Sequence edits to a nanobody against the bS18-alanine N-acetyltransferase of Neptunicella marina

The target was the [ribosomal protein bS18]-alanine N-acetyltransferase of Neptunicella marina, an enzyme that acetylates the N-terminal alanine of a ribosomal protein. The sequence used may represent one domain of it.

Target sequence: MSYANFLSCLSGKYFAFVAYQNEQLVGLYLAHQVLDELTLIEVGVAPEYRGKGYGKALMQHFEQQGVKRGAQQFWLEVRESNHIAIALYQSLDFSEIEIRKNYYPSENGHENAVVMSKFTF

The binder was a nanobody, a single antibody domain that contacts its target largely through three loops, CDR1, CDR2 and CDR3. Residues in both chains were numbered sequentially along the sequences shown, so antibody numbering schemes do not apply.

Starting binder sequence: QVQLVESGGGLVQAGGSLRLSCVVSGSVSNVLITGWYRQAPGKQRELVAAIIKNGATRYVDSVKGRFTISKDNAKKTVYLQMNSLKPEDTADYFCNLKSRDLPGGSVWGQGTQVTVSS

Modelled complex:
């Protein structure tokens, strides 16, 4: 699986990668770094590749790129109802830090966000 | 508004100890991570010890077993006990509080210098 950098830098602190297999889009992520902290802004796997371990691969690539860039902490936010993503992040040693009430819009109101973090050490 | 003031740095012989203090003035809510960073001349600032909101502590390998981070909420003070100091611990030490309620997500102190002579 190959990765391509697709970020036109706005501040020099963002980076993004798009993953391909056999010229097919597998997934992507967008990251933002401030000093030692790297935040996962967006991550996604194309529908036809879901449930096959590509989400884990994207996260591993994100973490590897972060360490290469001097990150010591990783941060992400995820909808509380997204139990699949939360389980994946926990399996990669992310821990829940806080709940942000009513953070995400939803059909008839708002949904909580789970804030998760991981240290490289 | 919120200010952090570090103290307790100085010159110490290798093998010695220092206790750094970081006094928090003003009010900050929902602190997610409290950390001590250090920056040696010509090096990037690095996190060396942290307290997470749930009370857990984290240490980089180079200071594990020698440094202890703690806090006293009543005194609004964060501490770094540094034992068995080595010349490579020589740096400016900074405390940092991370909270979504702060402009820019965190606040820094001005730092305190630690010099460890052999």

The site on the target combined a greasy surface with a charged rim. W75, I97, F119 and F121 supplied most of the hydrophobic area, with L35 to one side. The acids D36, E37, E77 and E98 lay around it, along with one basic residue, R100. In the starting design, the binder's L32 and I33 (CDR1) and A50 and I52 (CDR2) covered the hydrophobic part. Its R58 (CDR2) lay against F119 and F121, and its K98 and R100 (CDR3) paired with target acids. The framework residues Y37, L47, V60 and W108 completed the contact.

All structures and effects described here were computed from modelled interfaces; none was measured by experiment. Each candidate was compared with the best design so far, which at the outset was the starting design.

1. The first candidate carried the edit K98N in CDR3, and its predicted affinity was far lower. The binder's K98 had lain against the target's E37 and formed a salt bridge with it. With N98, the model no longer settled on a reliable pose. Asparagine is shorter and uncharged, so the loss of the pairing with E37 probably contributed. The starting design was retained.

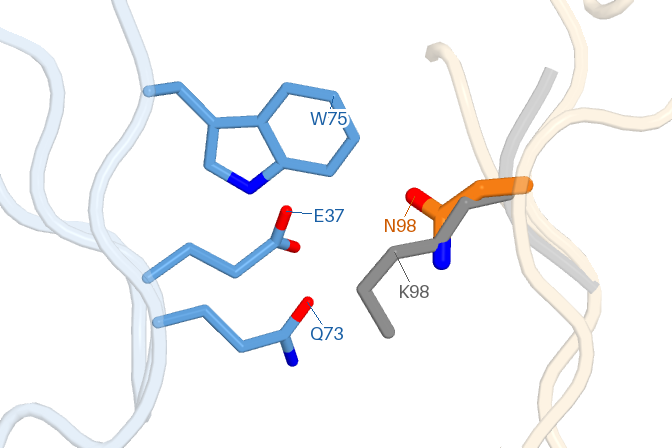
Close-up of K98N laid onto the earlier design's pose, with the old side chain in gray, the new one in orange and the target's E37, Q73 and W75 in blue. Each close-up shows one of several predicted models, with close polar atoms joined by dashes; the discussion ignores those that don't recur across predictions.

2. R100I, also in CDR3, was strongly inferior by the score. The binder's R100 had formed salt bridges with the target's E77 and E98, while also lying against the target's own R100, a neighbour of like charge. No dependable pose was found for I100. Isoleucine cannot pair with either acid, which is the likeliest reason for the loss. The edit was dropped.

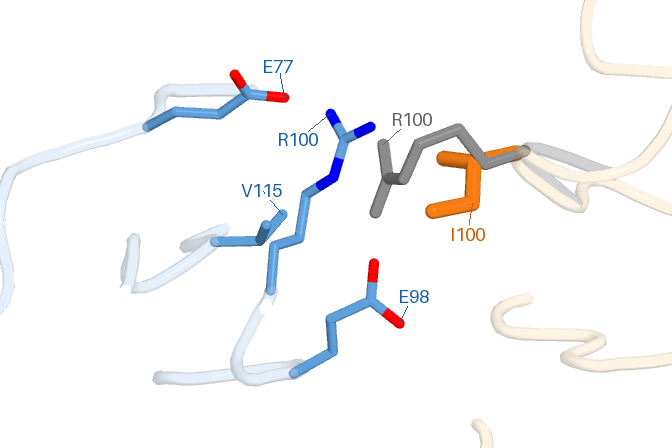
Close-up of R100I laid onto the earlier design's pose, with the target's E77, E98, R100 and V115.

3. The edit R58E in CDR2 brought a large predicted loss. The binder's R58 had rested on the target's F119 and F121, and its side chain had hydrogen-bonded to the backbone of F121. The placement of E58 could not be predicted with confidence. The edit replaced a long basic side chain with a shorter acidic one, and this reversal of charge may have been what the site did not accept. R58 was kept.

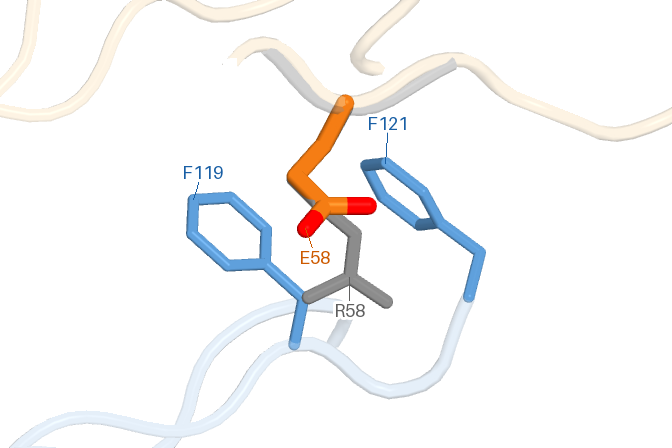
Close-up of R58E laid onto the earlier design's pose, with the target's F119 and F121.

4. The double edit I33V/Y59L, in CDR1 and CDR2, was predicted to improve binding. V33 kept the contacts of I33 with the target's W75 and F119, and L59, like Y59 before it, only grazed F121. Elsewhere, the binder's N30 lost its hydrogen bond to E98, and K98 no longer lay against E37 although their salt bridge remained. The listed contacts therefore do not explain the gain, and it cannot be assigned to either edit alone. Both were carried forward in the new best design.

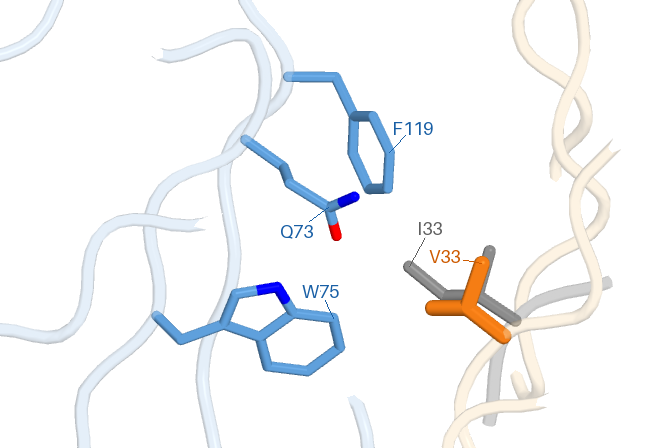
Close-up of I33V, with the target's Q73, W75 and F119.

5. With K98L, predicted affinity fell sharply. In the best design so far, the binder's K98 formed a salt bridge with the target's E37 and lay against W75. The candidate was modelled in a different pose, with L98 against the target's F6, V18 and L28. A greasy side chain has no charge to offer E37, and it may have favoured a hydrophobic surface elsewhere. K98 stayed in place.

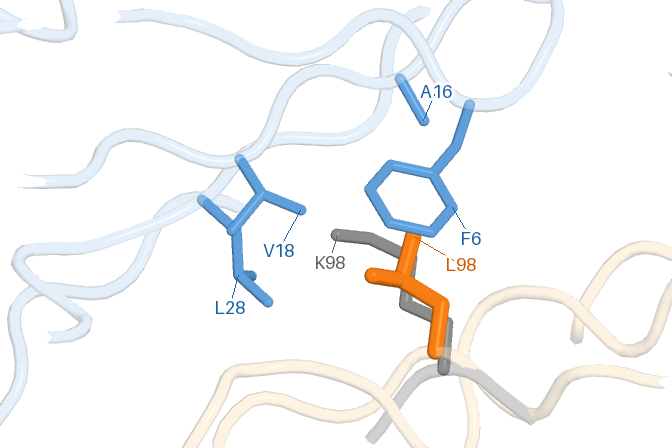
Close-up of K98L, the old binder laid onto the new pose, with the target's F6, A16, V18 and L28.

6. L32I/R100Q, joining a CDR1 edit to one in CDR3, was far inferior by the score. The binder's L32 had touched the target's W75 and E98, while its R100 had paired with E77 and lain against the target's R100. Neither new side chain could be placed reliably. Glutamine carries no charge to pair with E77, a plausible cause, but the two edits were not separated. Neither was adopted.

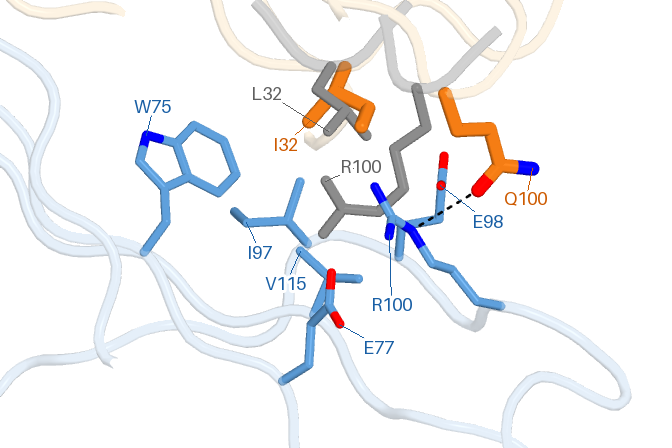
Close-up of R100Q and L32I, with the target's W75, E77, I97, E98, R100 and V115.

7. K53G in CDR2 was predicted to impair binding severely. The binder's K53 had lain along the target's E98 and formed a salt bridge with it. The model gave no trustworthy pose for the glycine variant. Glycine has no side chain, so it could replace neither the contact nor the charge, and this probably explains much of the loss. The best design so far did not change.

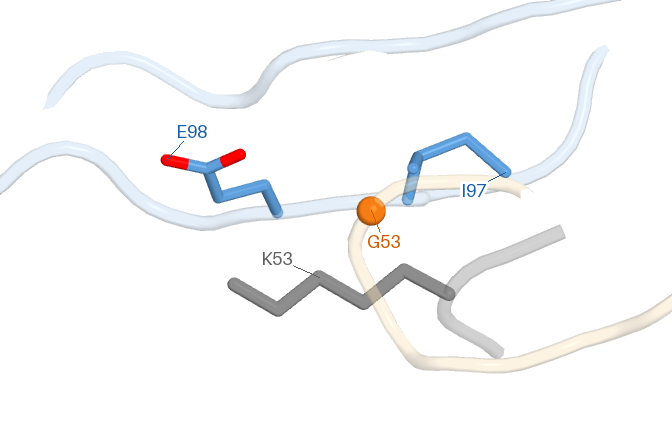
Close-up of K53G, with the target's I97 and E98.

8. R58N gave a large drop in predicted affinity. The binder's R58 had covered the target's F119 and F121, whereas the position of N58 remained uncertain in the model. Asparagine is much shorter than arginine and lacks its charge; either difference could account for the result. R58 was retained.

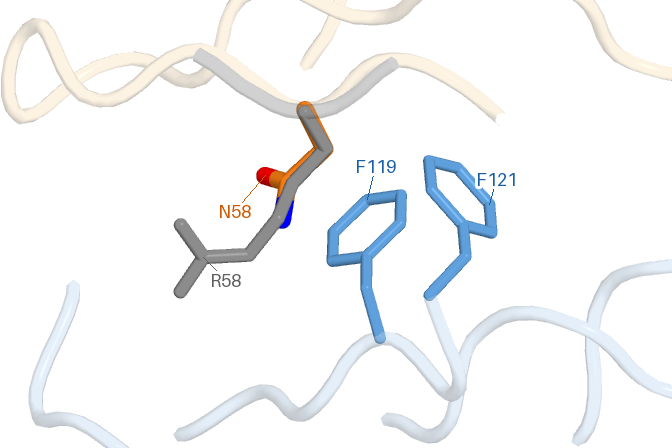
Close-up of R58N, with the target's F119 and F121.

9. For N54S in CDR2, the predicted loss was again large. The binder's N54 had made contact with the target's I97, but S54 held no lasting contact with the target. The smaller serine probably fell short of I97, although the size of the effect is surprising for so modest a change. N54 was kept.

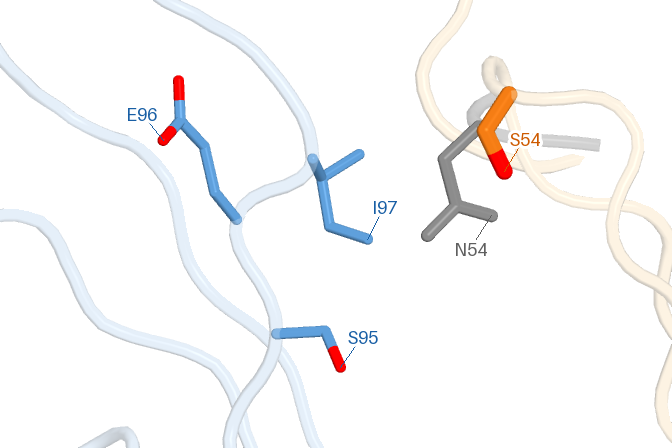
Close-up of N54S, with the target's S95, E96 and I97.

10. N54F, at the same position, was much inferior by the score. It replaced the asparagine that touched the target's I97 with a large aromatic ring, and no firm pose resulted. Although phenylalanine might seem suited to a hydrophobic neighbour, it was probably too bulky for the space there. The edit was not carried forward.

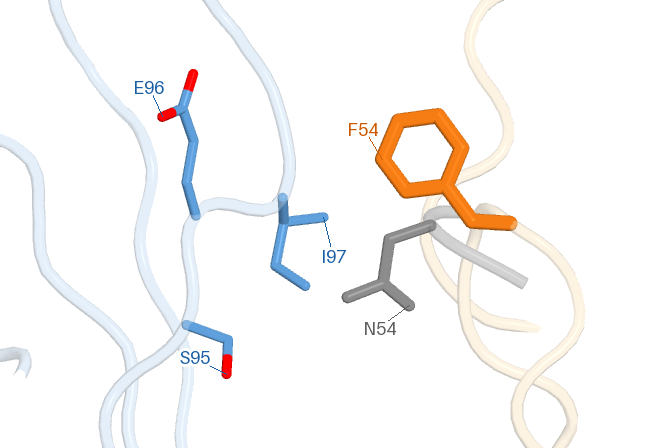
Close-up of N54F, with the target's S95, E96 and I97.

11. The pair V33L/K53H, in CDR1 and CDR2, lowered predicted affinity greatly. The binder's V33 had rested on the target's W75 and F119, and its K53 had paired with E98. Neither L33 nor H53 was placed with confidence. Histidine is shorter than lysine and usually mostly uncharged, so a weakened pairing with E98 is one possible reason. The larger leucine may also have contributed, and the candidate cannot distinguish the two. Both edits were dropped.

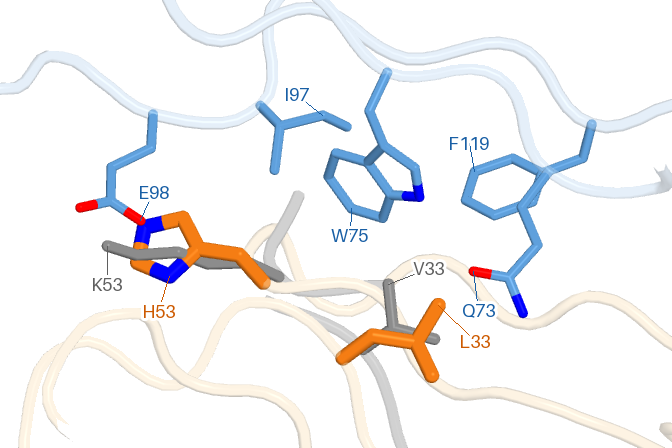
Close-up of V33L and K53H, with the target's Q73, W75, I97, E98 and F119.

12. L59K in CDR2 was predicted to impair binding, though less severely than the other unsuccessful edits up to this point. Both L59 and K59 had only marginal contact with the target's F121. The contacts therefore do not show why lysine fared worse than leucine. L59 remained in the best design so far.

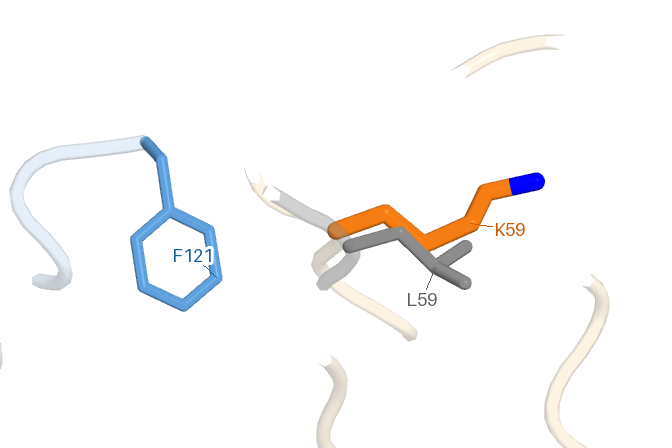
Close-up of L59K, with the target's F121.

13. With N54T/R58Y, two edits in CDR2, the predicted loss was large. The binder's N54 had touched the target's I97, and its R58 had covered F119 and F121. Neither replacement had a well-defined position in the model. Tyrosine could in principle stack on the phenylalanines, but it lacks arginine's positive charge, which may have mattered more. The share of each edit is unknown, and neither was kept.

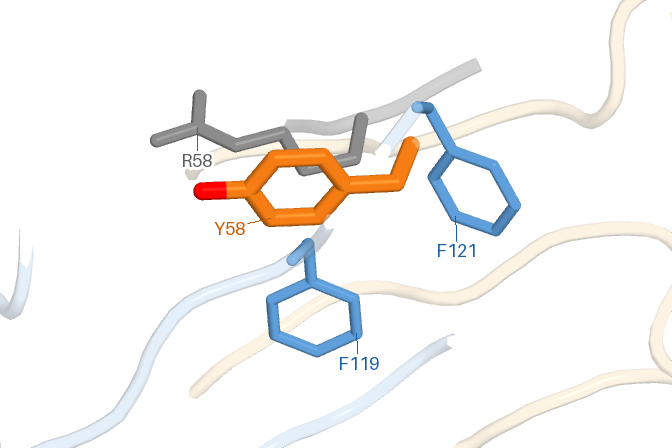
Close-up of R58Y, with the target's F119 and F121.

14. R58Q left predicted affinity far lower, even though Q58 kept the contacts of R58 with the target's F119 and F121. The binder's K98 even regained its contact with E37. Since glutamine is polar and fairly long but neutral, the missing positive charge is the likeliest cause. No listed contact shows what that charge was serving. R58 was again retained.

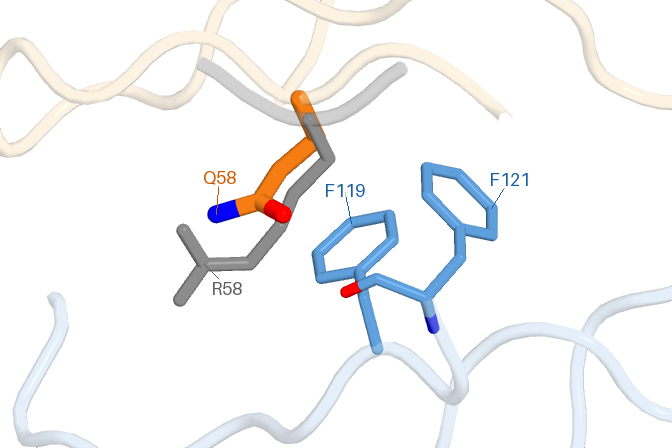
Close-up of R58Q, with the target's F119 and F121.

15. K53I was strongly inferior by the score. The binder's K53 had lain against the target's E98 and paired with it, but I53 had no reliably predicted place. Isoleucine is hydrophobic and cannot form a salt bridge, so it was probably a poor partner for an acid. K53 was kept.

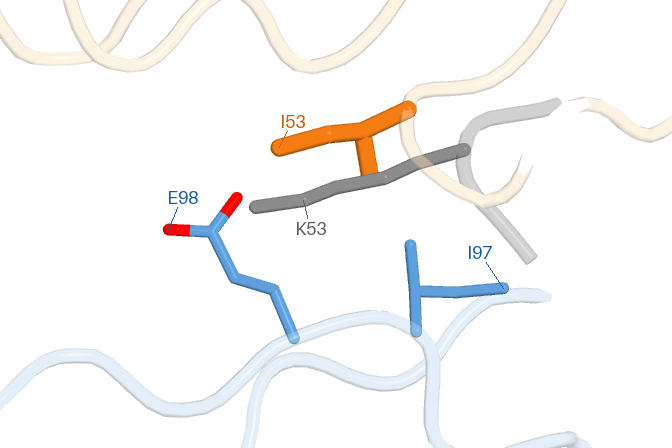
Close-up of K53I, with the target's I97 and E98.

16. R58K was a predicted gain. K58 kept the contacts with the target's F119 and F121, and the binder's K98 again lay against E37. That second change had also accompanied the unsuccessful R58Q, so it cannot by itself explain the improvement. Retaining a long, positively charged side chain probably made the exchange tolerable, but the contacts do not reveal why lysine surpassed arginine. R58K joined I33V and Y59L in the new best design.

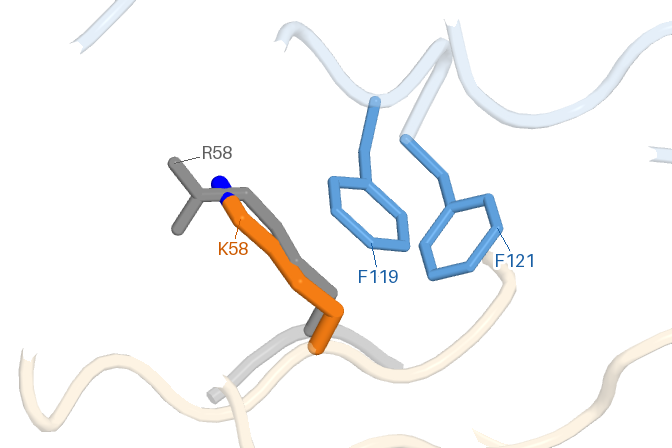
Close-up of R58K, with the target's F119 and F121.

17. S106K in CDR3 raised predicted affinity. S106 had made no lasting contact with the target, whereas K106 formed salt bridges with the target's D36 and E37 and lay against E37. The binder's R100 lost its salt bridge with E77 in the same model. The new pairing with two acids probably outweighed that loss. The edit was adopted.

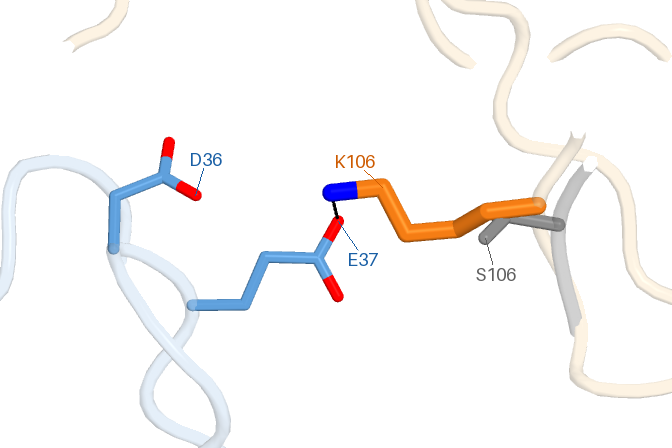
Close-up of S106K, with the target's D36 and E37.

The last candidate was the best overall. It combined I33V, R58K, Y59L and S106K, and its predicted affinity was far higher than that of the starting design. Its interface was modelled with confidence, but whether it binds in reality is unknown.

Final binder sequence: QVQLVESGGGLVQAGGSLRLSCVVSGSVSNVLVTGWYRQAPGKQRELVAAIIKNGATKLVDSVKGRFTISKDNAKKTVYLQMNSLKPEDTADYFCNLKSRDLPGGKVWGQGTQVTVSS

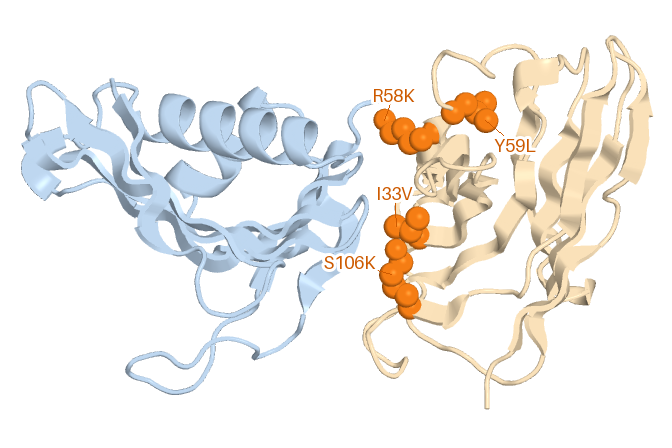
The whole final complex, with the target in pale blue, the binder in pale orange and the side chains that differ from the start as orange spheres.

Taken together, the predictions favor a binder that covers the target's hydrophobic centre and places basic side chains against its acidic rim. In CDR3, position 98 should carry lysine to face E37, since both a short polar and a greasy replacement fared far worse. Lysine at position 106 is favored for reaching D36 and E37. Arginine is favored at position 100, near E98; isoleucine failed there alone, while glutamine was tried only alongside L32I.

In CDR2, position 53 calls for lysine opposite E98. Glycine and isoleucine each fared far worse, as did histidine in combination with V33L. Position 58 needs a long, positively charged side chain over F119 and F121, with lysine preferred to arginine. Acidic and neutral replacements are best avoided there, even when they keep the same contacts. Position 54 favors asparagine against I97, as both smaller serine and bulkier phenylalanine were poorly tolerated. At position 59, leucine is preferred to lysine for reasons the contacts do not show.

In CDR1, a compact hydrophobic residue at position 33 suits W75 and F119. The preference for valine is less certain, because every edit there was paired with another. The binder's Y37, L47, I52, V60 and W108 also touch the target in the final model, but they were never varied, so their importance is inferred from contacts alone.